The target is a bacterial DUF433 domain-containing protein.

Target sequence: MDWSRCGAVDRSAEKLGGRWCFRGTRLPVAALFEHLDQGSTIDEFLEWFPAVCREQVHEVLAFAKDSLEQPAAVA

Starting nanobody, numbered sequentially rather than by an antibody scheme: QLQLVESGGGLVQAGGSMRLSCAASRNIINYILGWHRQAPGKQRELVAKIEGTETEYADSVKGRFTISRDNTKNTVYLQMNSLKVEDTAVYYCAAVDLYTHAIYWGQGTQVTVSS

This is the structural model for those sequences.
Amino acid sequence: MDWSRCGAVDRSAEKLGGRWCFRGTRLPVAALFEHLDQGSTIDEFLEWFPAVCREQVHEVLAFAKDSLEQPAAVA
Amino acid sequence: QLQLVESGGGLVQAGGSMRLSCAASRNIINYILGWHRQAPGKQRELVAKIEGTETEYADSVKGRFTISRDNTKNTVYLQMNSLKVEDTAVYYCAAVDLYTHAIYWGQGTQVTVSS
């Protein structure tokens, strides 16, 4: 999965040693998955991290979903 | 790893006040602390959070609830004034690590506001 193709995320050496973050923030994308795994809702995640917008969360989730459904998604 | 234990819940009449406490198993200086609540049949909602000295509240509790922290006691508080029946819920303490961004949840304490 090539996260460089996801517009909602970026990385640089100056941000957390080059970890994938939500674009415009220093929050690693992995935090979303950690919060969901621990039982947080998307609304709760966004209230904890207001620098992230709902559009970015949906884009990340869609990107991850499409990578798992490649044969069906390409159709 | 971080353990959170709520206390101070119970029965209170509408218009009354109550203070909830949340004791943490370790130093809380590097955490964002918050209180959530879940009324029967409802989704859990963030009620208040504190990051350093910055506080934020849900619109439904602004002016009535106050979150505070005592880092020397590893404790976060929720002062609830002018309580309404609709404030009846299980109240959960939560903490988010500022560096790892992991979230930790308490077990909850029941608050019942009777009319």
């Amino acid at each position: 999965m090539d996260w460089s193709r996801c517009g909602a995320v970026d990385r640089s050496a100056e941000k957390l040693g080059g970890r994938w973050c939500f674009r415009g923030t220093r929050l690693p994308v992995a935090a979303l998955f950690e919060h969901l795994d621990q039982g947080s809702t998307i609304d709760e995640f966004l209230e904890w991290f207001p620098a992230v917008c709902r559009e970015q969360v949906h884009e990340v989730l869609a990107f991850a979903k499409d990578s798992l459904e490649q044969p069906a998604a390409v159709a | 790893q971080l353990q959170l234990v709520e206390s101070g819940g119970g029965l209170v009449q509408a218009g009354g006040s109550m203070r909830l406490s949340c004791a943490a198993s370790r130093n809380i200086i590097n955490y964002i602390l918050g209180w959530h609540r879940q009324a029967p049949g409802k989704q859990r909602e963030l009620v208040a959070k504190i990051e350093g000295t910055e506080t934020e509240y849900a619109d439904s509790v602004k002016g009535r609830f106050t979150i505070s922290r005592d880092n020397t006691k590893n404790t976060v508080y929720l002062q609830m004034n002018s309580l309404k029946v609709e404030d009846t819920a299980v109240y959960y303490c939560a903490a988010v690590d500022l560096y790892t961004h992991a979230i930790y949840w308490g077990q909850g304490t029941q608050v019942t506001v009777s009319s």

Every structure and outcome here comes from computational prediction, not from laboratory measurement.

## Trial 1

Q: What does p.Lys49Gln/p.Ala95Ser/p.Ala102Val, spanning CDR2 and CDR3, do to the starting nanobody?

A: Predicted binding is reduced. Binder Lys49 originally lies against target Trp48 and hydrogen-bonds to the backbone of target Glu47 and Trp48, while both alanines only graze the target. The variant cannot be placed reliably. The shorter glutamine may miss those bonds, but the mutations cannot be judged separately.

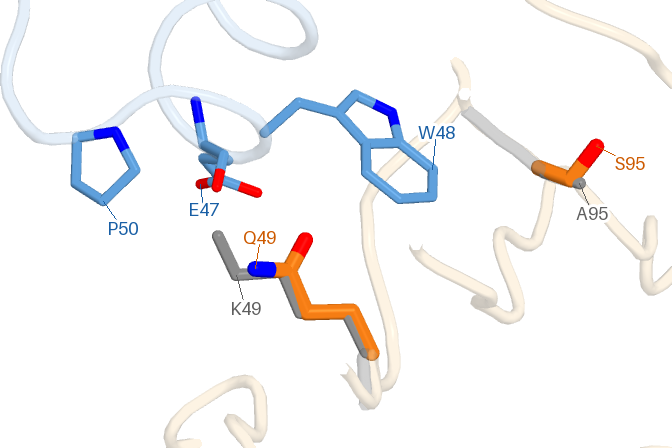
Overlay of p.Lys49Gln/p.Ala95Ser on the earlier pose, with old side chains gray, new ones orange, and target Glu47, Trp48 and Pro50 blue. Only one of the repeated predictions is pictured each time, with dashes for its possible hydrogen bonds; the description keeps to bonds found in a majority of the models.

## Trial 2

Q: How does p.His101Phe, exchanging one ring for another in CDR3, fare?

A: Predicted binding is essentially unchanged. Like histidine, phenylalanine rests against target Leu27, Pro28, Ala31 and Phe49, and its backbone hydrogen-bonds to target His35, although binder Val96 loses contact with that residue. This largely nonpolar patch seems to accept either ring. The mutation is not kept.

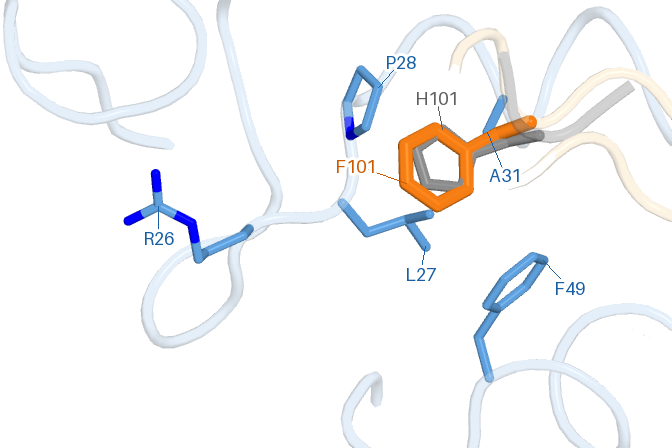
The p.His101Phe mutation beside target Leu27, Pro28, Ala31 and Phe49.

## Trial 3

Q: What follows from p.Gly34Val/p.Ala94Glu/p.Ala102Val, in CDR1 and CDR3?

A: The combination reduces predicted binding and leaves no dependable pose. In the starting binder, Ala94 sits against target Trp48, Gly34 brushes the same residue, and Ala102 skims target Glu34 and His35. Extra bulk or charge beside the tryptophan could be costly, though no mutation is isolated.

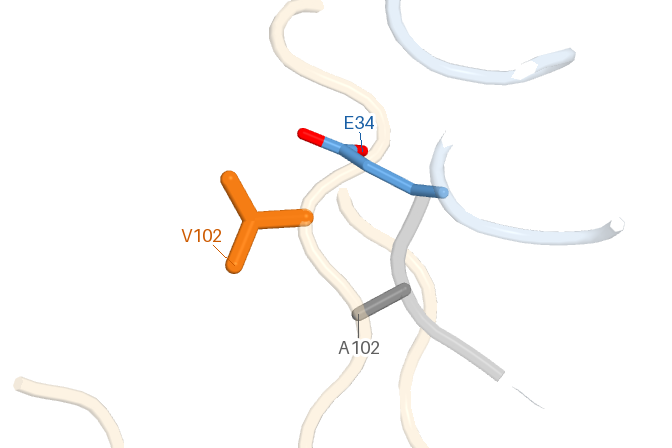
The p.Ala102Val mutation near target Glu34.

## Trial 4

Q: What is the effect of the conservative set p.Gly34Ala/p.Val96Ile/p.Ile103Val?

A: Predicted binding is reduced. Beforehand, binder Val96 and Ile103 in CDR3 both touch target His35 and Trp48, with binder Gly34 close to that tryptophan. The new arrangement is uncertain. Since each change adds or removes just one carbon, shape may matter here as well as hydrophobicity.

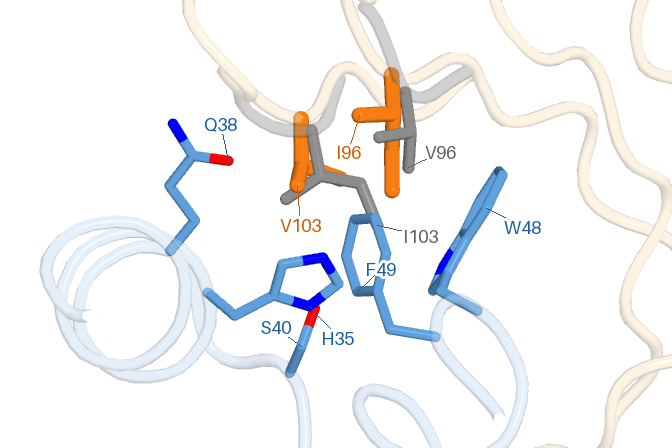
The p.Val96Ile/p.Ile103Val pair with target His35, Gln38, Trp48 and Phe49.

## Trial 5

Q: How does the nanobody respond to p.Ile32Met/p.Gly34His/p.Ala95Pro, in CDR1 and CDR3?

A: Predicted binding is greatly reduced, and no trustworthy complex emerges. Binder Ile32 originally leans on target Trp48, which binder Gly34 and Ala95 touch lightly. Histidine might crowd this spot and proline might distort the base of CDR3, but either explanation is conjecture.

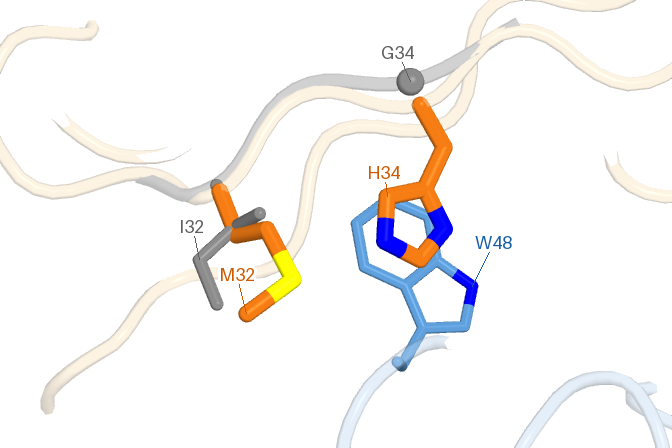
Overlay of p.Ile32Met/p.Gly34His on the earlier pose, beside target Trp48.

## Trial 6

Q: What happens with p.Lys49Phe alone, in CDR2?

A: It reduces predicted binding. Phenylalanine has no side-chain donor to replace lysine's hydrogen bonds to the backbone of target Glu47 and Trp48. The variant's pose is unresolved, but the result suggests that a hydrophobic ring cannot stand in for lysine's charged, hydrogen-bonding tip.

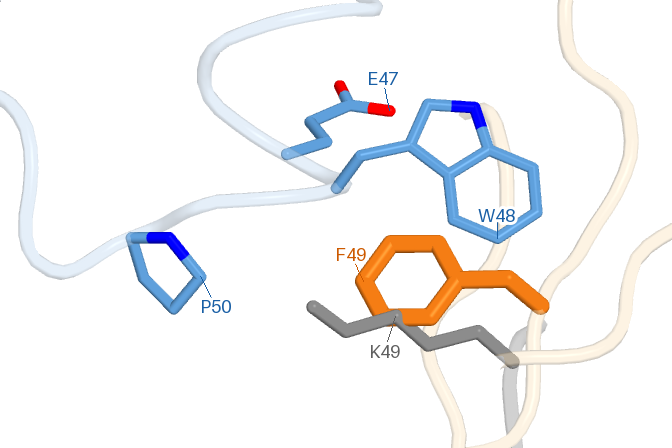
The p.Lys49Phe mutation with target Glu47, Trp48 and Pro50.

## Trial 7

Q: Does removing a CDR3 charge through p.Asp97Ser matter?

A: Predicted binding stays about the same. Neither aspartate nor serine engages the target consistently, which probably explains the indifference. Neighboring binder Val96 loses its contact with target His35 at no evident cost. The starting nanobody remains the best design so far.

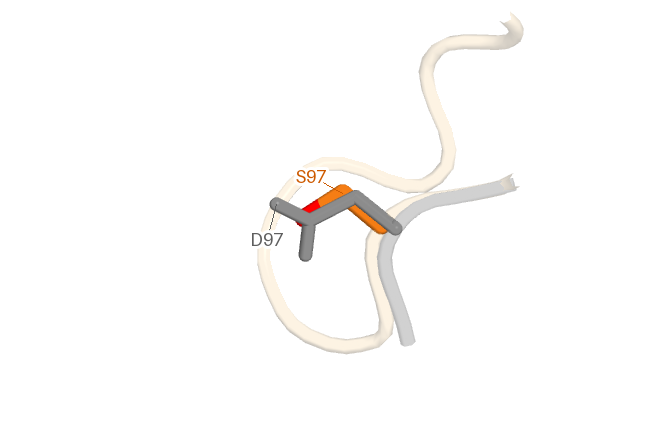
The p.Asp97Ser mutation, with no target residue close enough to draw.

## Trial 8

Q: What does p.Val96Ser, placing a small polar residue in CDR3, do?

A: It leaves predicted binding roughly unchanged. Valine touches target His35, Trp48 and Phe49; serine keeps the Trp48 contact and hydrogen-bonds to His35. Meanwhile, binder Arg44 and Lys49 lose their bonds to the backbone of target Gly39 and Glu47, respectively, and binder His101 leaves target Leu27. Gains and losses may cancel, and valine stays.

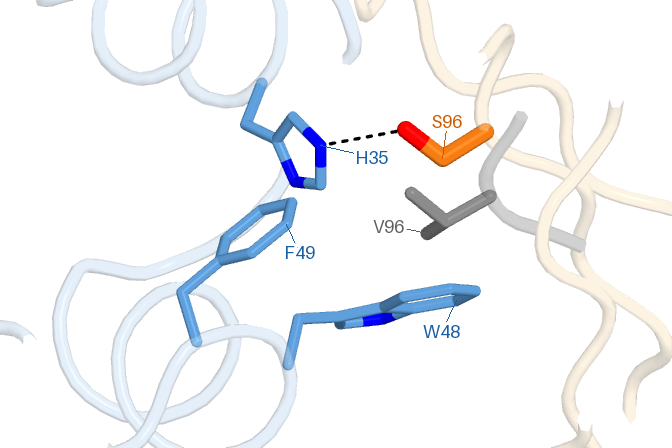
The p.Val96Ser mutation among target His35, Trp48 and Phe49.

## Trial 9

Q: How does p.Ile103Leu, shifting a side-chain branch in CDR3, turn out?

A: Predicted binding is improved. Leucine retains contact with target His35 and Trp48 but gives up Gln38. Binder Arg44 and Lys49 lose hydrogen bonds to the backbone of target Gly39 and Trp48, respectively, and binder Val96 parts from target His35. These losses do not explain the gain. The variant becomes the best design so far.

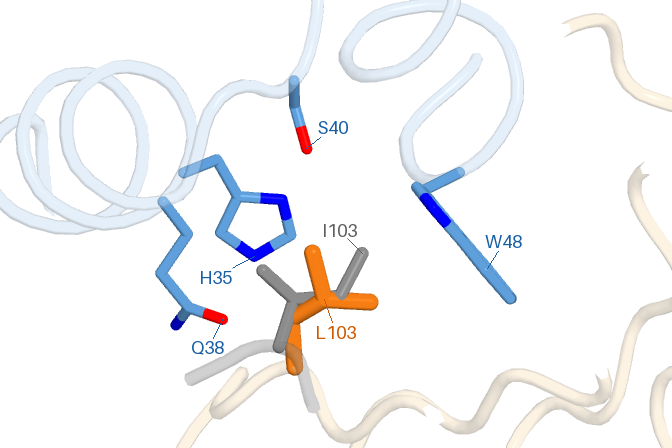
The p.Ile103Leu mutation beside target His35, Gln38, Ser40 and Trp48.

## Trial 10

Q: Starting from the Leu103 design, what comes of p.Ile32Phe/p.Val96Tyr/p.Leu103Tyr?

A: Predicted binding is sharply reduced. All the replaced binder residues are aliphatic and lie against target Trp48, with Val96 also meeting target Phe49 and Leu103 target His35. Installing large rings together plausibly overfills this space, although the variant has no reliable pose to confirm it.

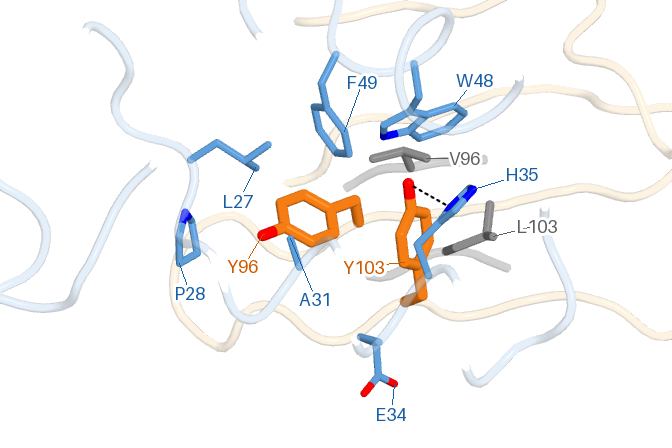
The p.Val96Tyr/p.Leu103Tyr pair with target residues including His35, Trp48 and Phe49.

## Trial 11

Q: What does p.His101Leu do in CDR3?

A: It reduces predicted binding. Leucine keeps the contacts with target Leu27 and Pro28 and the backbone hydrogen bond to target His35, but trades target Phe49 for Ala31. New contacts from binder Arg44, Leu46 and Lys49 do not compensate. Since phenylalanine is tolerated in trial 2, a flat ring reaching target Phe49 may be what this position needs.

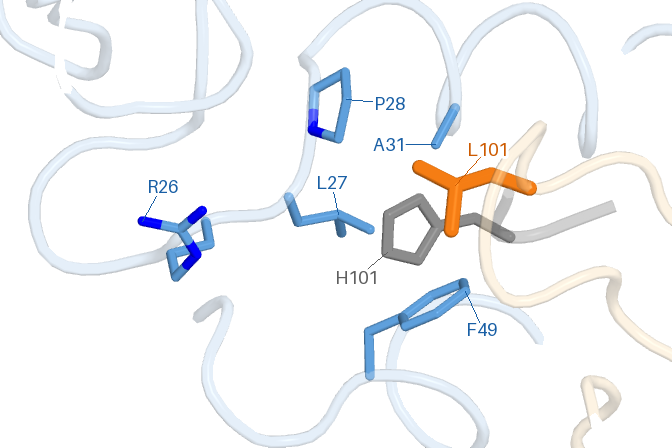
The p.His101Leu mutation facing target Leu27, Pro28, Ala31 and Phe49.

## Trial 12

Q: What is the result of p.Ala94Tyr, at the base of CDR3?

A: A large reduction in predicted binding follows, with no credible placement of the binder. Alanine's methyl group sits directly against target Trp48, so there is probably too little room for tyrosine. That reading also fits trial 3, which includes glutamate here.

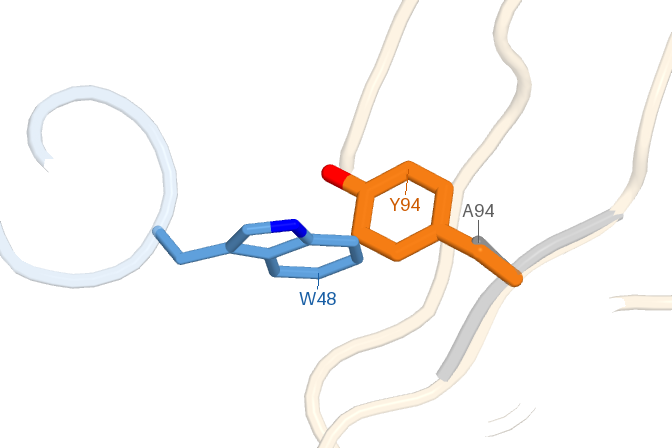
Overlay of p.Ala94Tyr on the earlier pose, next to target Trp48.

## Trial 13

Q: How does p.Lys49Val in CDR2 compare with the best design so far?

A: Predicted binding is strongly reduced. In the Leu103 design, binder Lys49 hydrogen-bonds to the backbone of target Glu47, which valine's side chain cannot do. The new pose is uncertain, but alongside the glutamine and phenylalanine variants, this suggests a need for lysine's reach and positive tip.

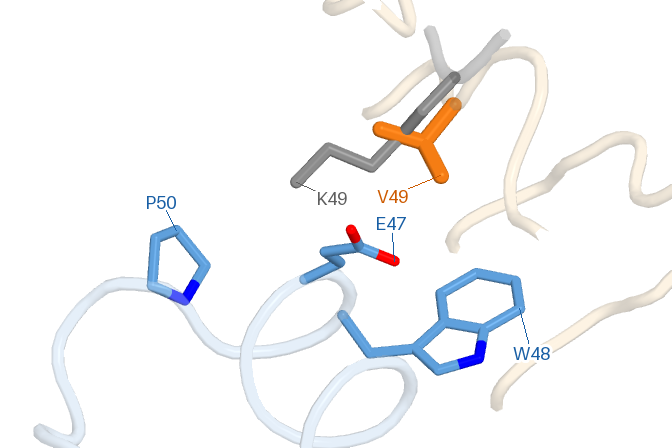
The p.Lys49Val mutation near target Glu47, Trp48 and Pro50.

## Trial 14

Q: What happens when p.Ile32Gly removes a CDR1 side chain?

A: Predicted binding is improved. Glycine only grazes target Trp48, and binder His36, Ala94 and Leu103 also stop pressing against it. Instead, framework His36 hydrogen-bonds to target Glu44 and Trp48, and binder Arg44 regains its bond to the backbone of target Gly39. Removing bulk may let the target settle into better polar contacts. Gly32 joins Leu103 in the best design so far.

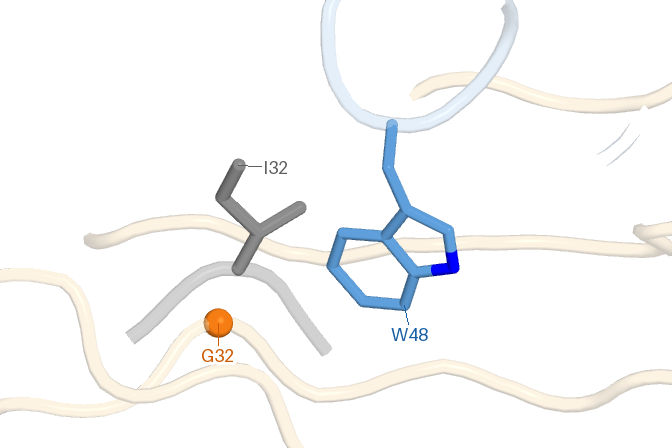
The p.Ile32Gly mutation beside target Trp48.

## Trial 15

Q: What does p.Gly52Asp/p.Leu98Lys/p.Leu103Ile, across CDR2 and CDR3, bring?

A: Together, the mutations improve predicted binding, and all are carried forward. Binder positions 52 and 98 have no consistent target contact before or after. The restored Ile103 touches target His35 and Gln38, as leucine does in the Gly32 design. Binder Trp105 gains contact with target Gln38, while binder Val96 loses target His35. These modest shifts give no clear explanation, and no single mutation can take the credit.

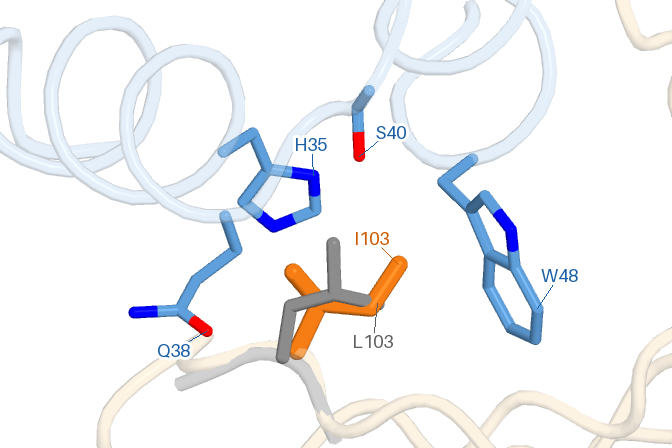
The p.Leu103Ile mutation with target His35, Gln38, Ser40 and Trp48.

## Trial 16

Q: How does p.Val96Tyr in CDR3 behave on its own?

A: Predicted binding is greatly reduced. Valine here touches only target Trp48, while tyrosine also reaches His35 and Phe49. However, binder His101 loses its backbone hydrogen bond to target His35 and trades target Leu27 for Ala31. The ring seems to displace this part of CDR3, outweighing a regained bond from binder Lys49 and the separation of binder Glu56 from like-charged target Glu47.

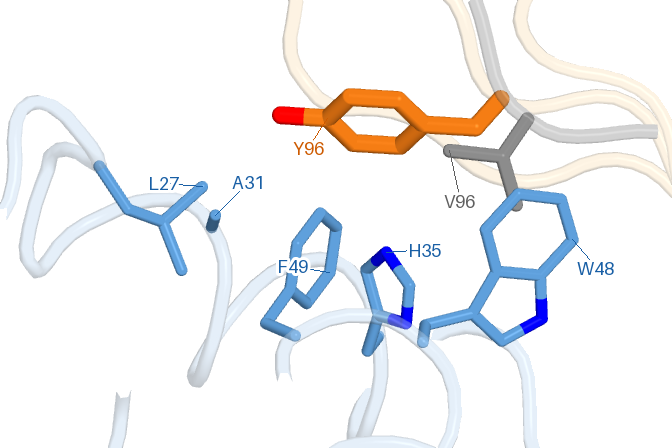
The p.Val96Tyr mutation among target Leu27, Ala31, His35, Trp48 and Phe49.

## Trial 17

Q: What does reversing a CDR2 charge with p.Glu51Arg do?

A: Predicted binding is about unchanged, and the mutation is not kept. Both glutamate and arginine make only glancing contact with target Trp48, so this position is probably too peripheral for its charge to matter much.

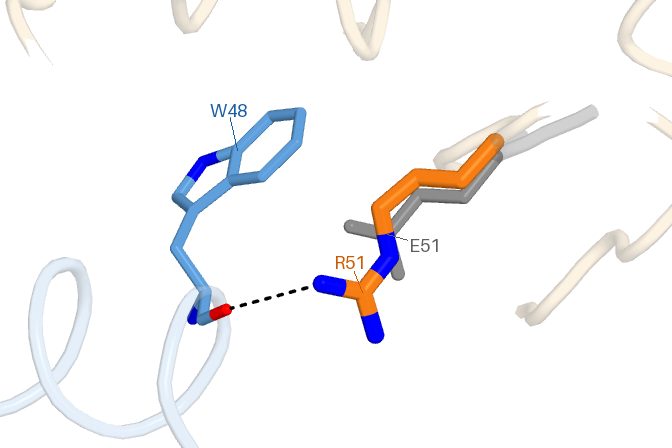
The p.Glu51Arg mutation near target Trp48.

## What the predictions favor

The best design overall comes from trial 15 and carries p.Ile32Gly/p.Gly52Asp/p.Leu98Lys. Its predicted binding is greatly improved over the start, and its interface is modelled with confidence.

Final sequence: QLQLVESGGGLVQAGGSMRLSCAASRNIINYGLGWHRQAPGKQRELVAKIEDTETEYADSVKGRFTISRDNTKNTVYLQMNSLKVEDTAVYYCAAVDKYTHAIYWGQGTQVTVSS

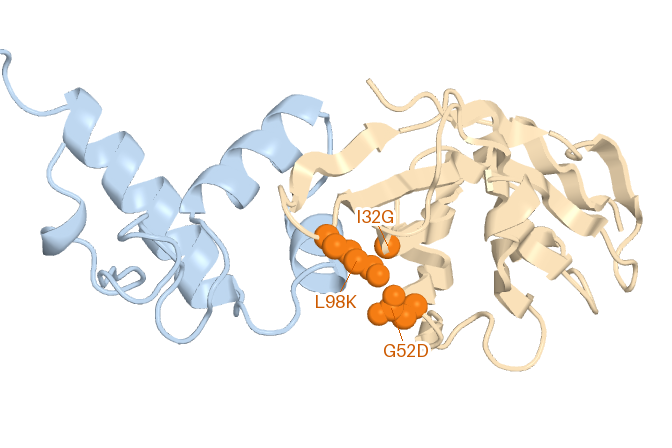
The final complex, with the target pale blue, the binder pale orange and side chains that differ from the start as orange spheres.

The predictions favor a binder that surrounds target Glu44, Glu47 and Trp48, relying heavily on its framework. Binder His36 hydrogen-bonds to target Glu44 and Trp48, Arg44 forms a salt bridge with target Glu44, Leu46 covers target Glu47 and Trp48, and Trp105 lies along target Gln38, Ser40 and Glu44. These framework roles rest on modelled contacts alone, since no trial mutates them.

In the binder's CDRs, the predictions favor lysine at 49 to reach the target backbone, a ring at 101 against target Leu27, Pro28 and Phe49, and isoleucine or leucine at 103 beside target His35. Near target Trp48 they prefer small binder residues: glycine at 32, alanine at 94, and valine or serine at 96. The changes to avoid are hydrophobic replacements for Lys49, leucine at 101, and bulky rings at 94 or 96, even when a ring touches more of the target.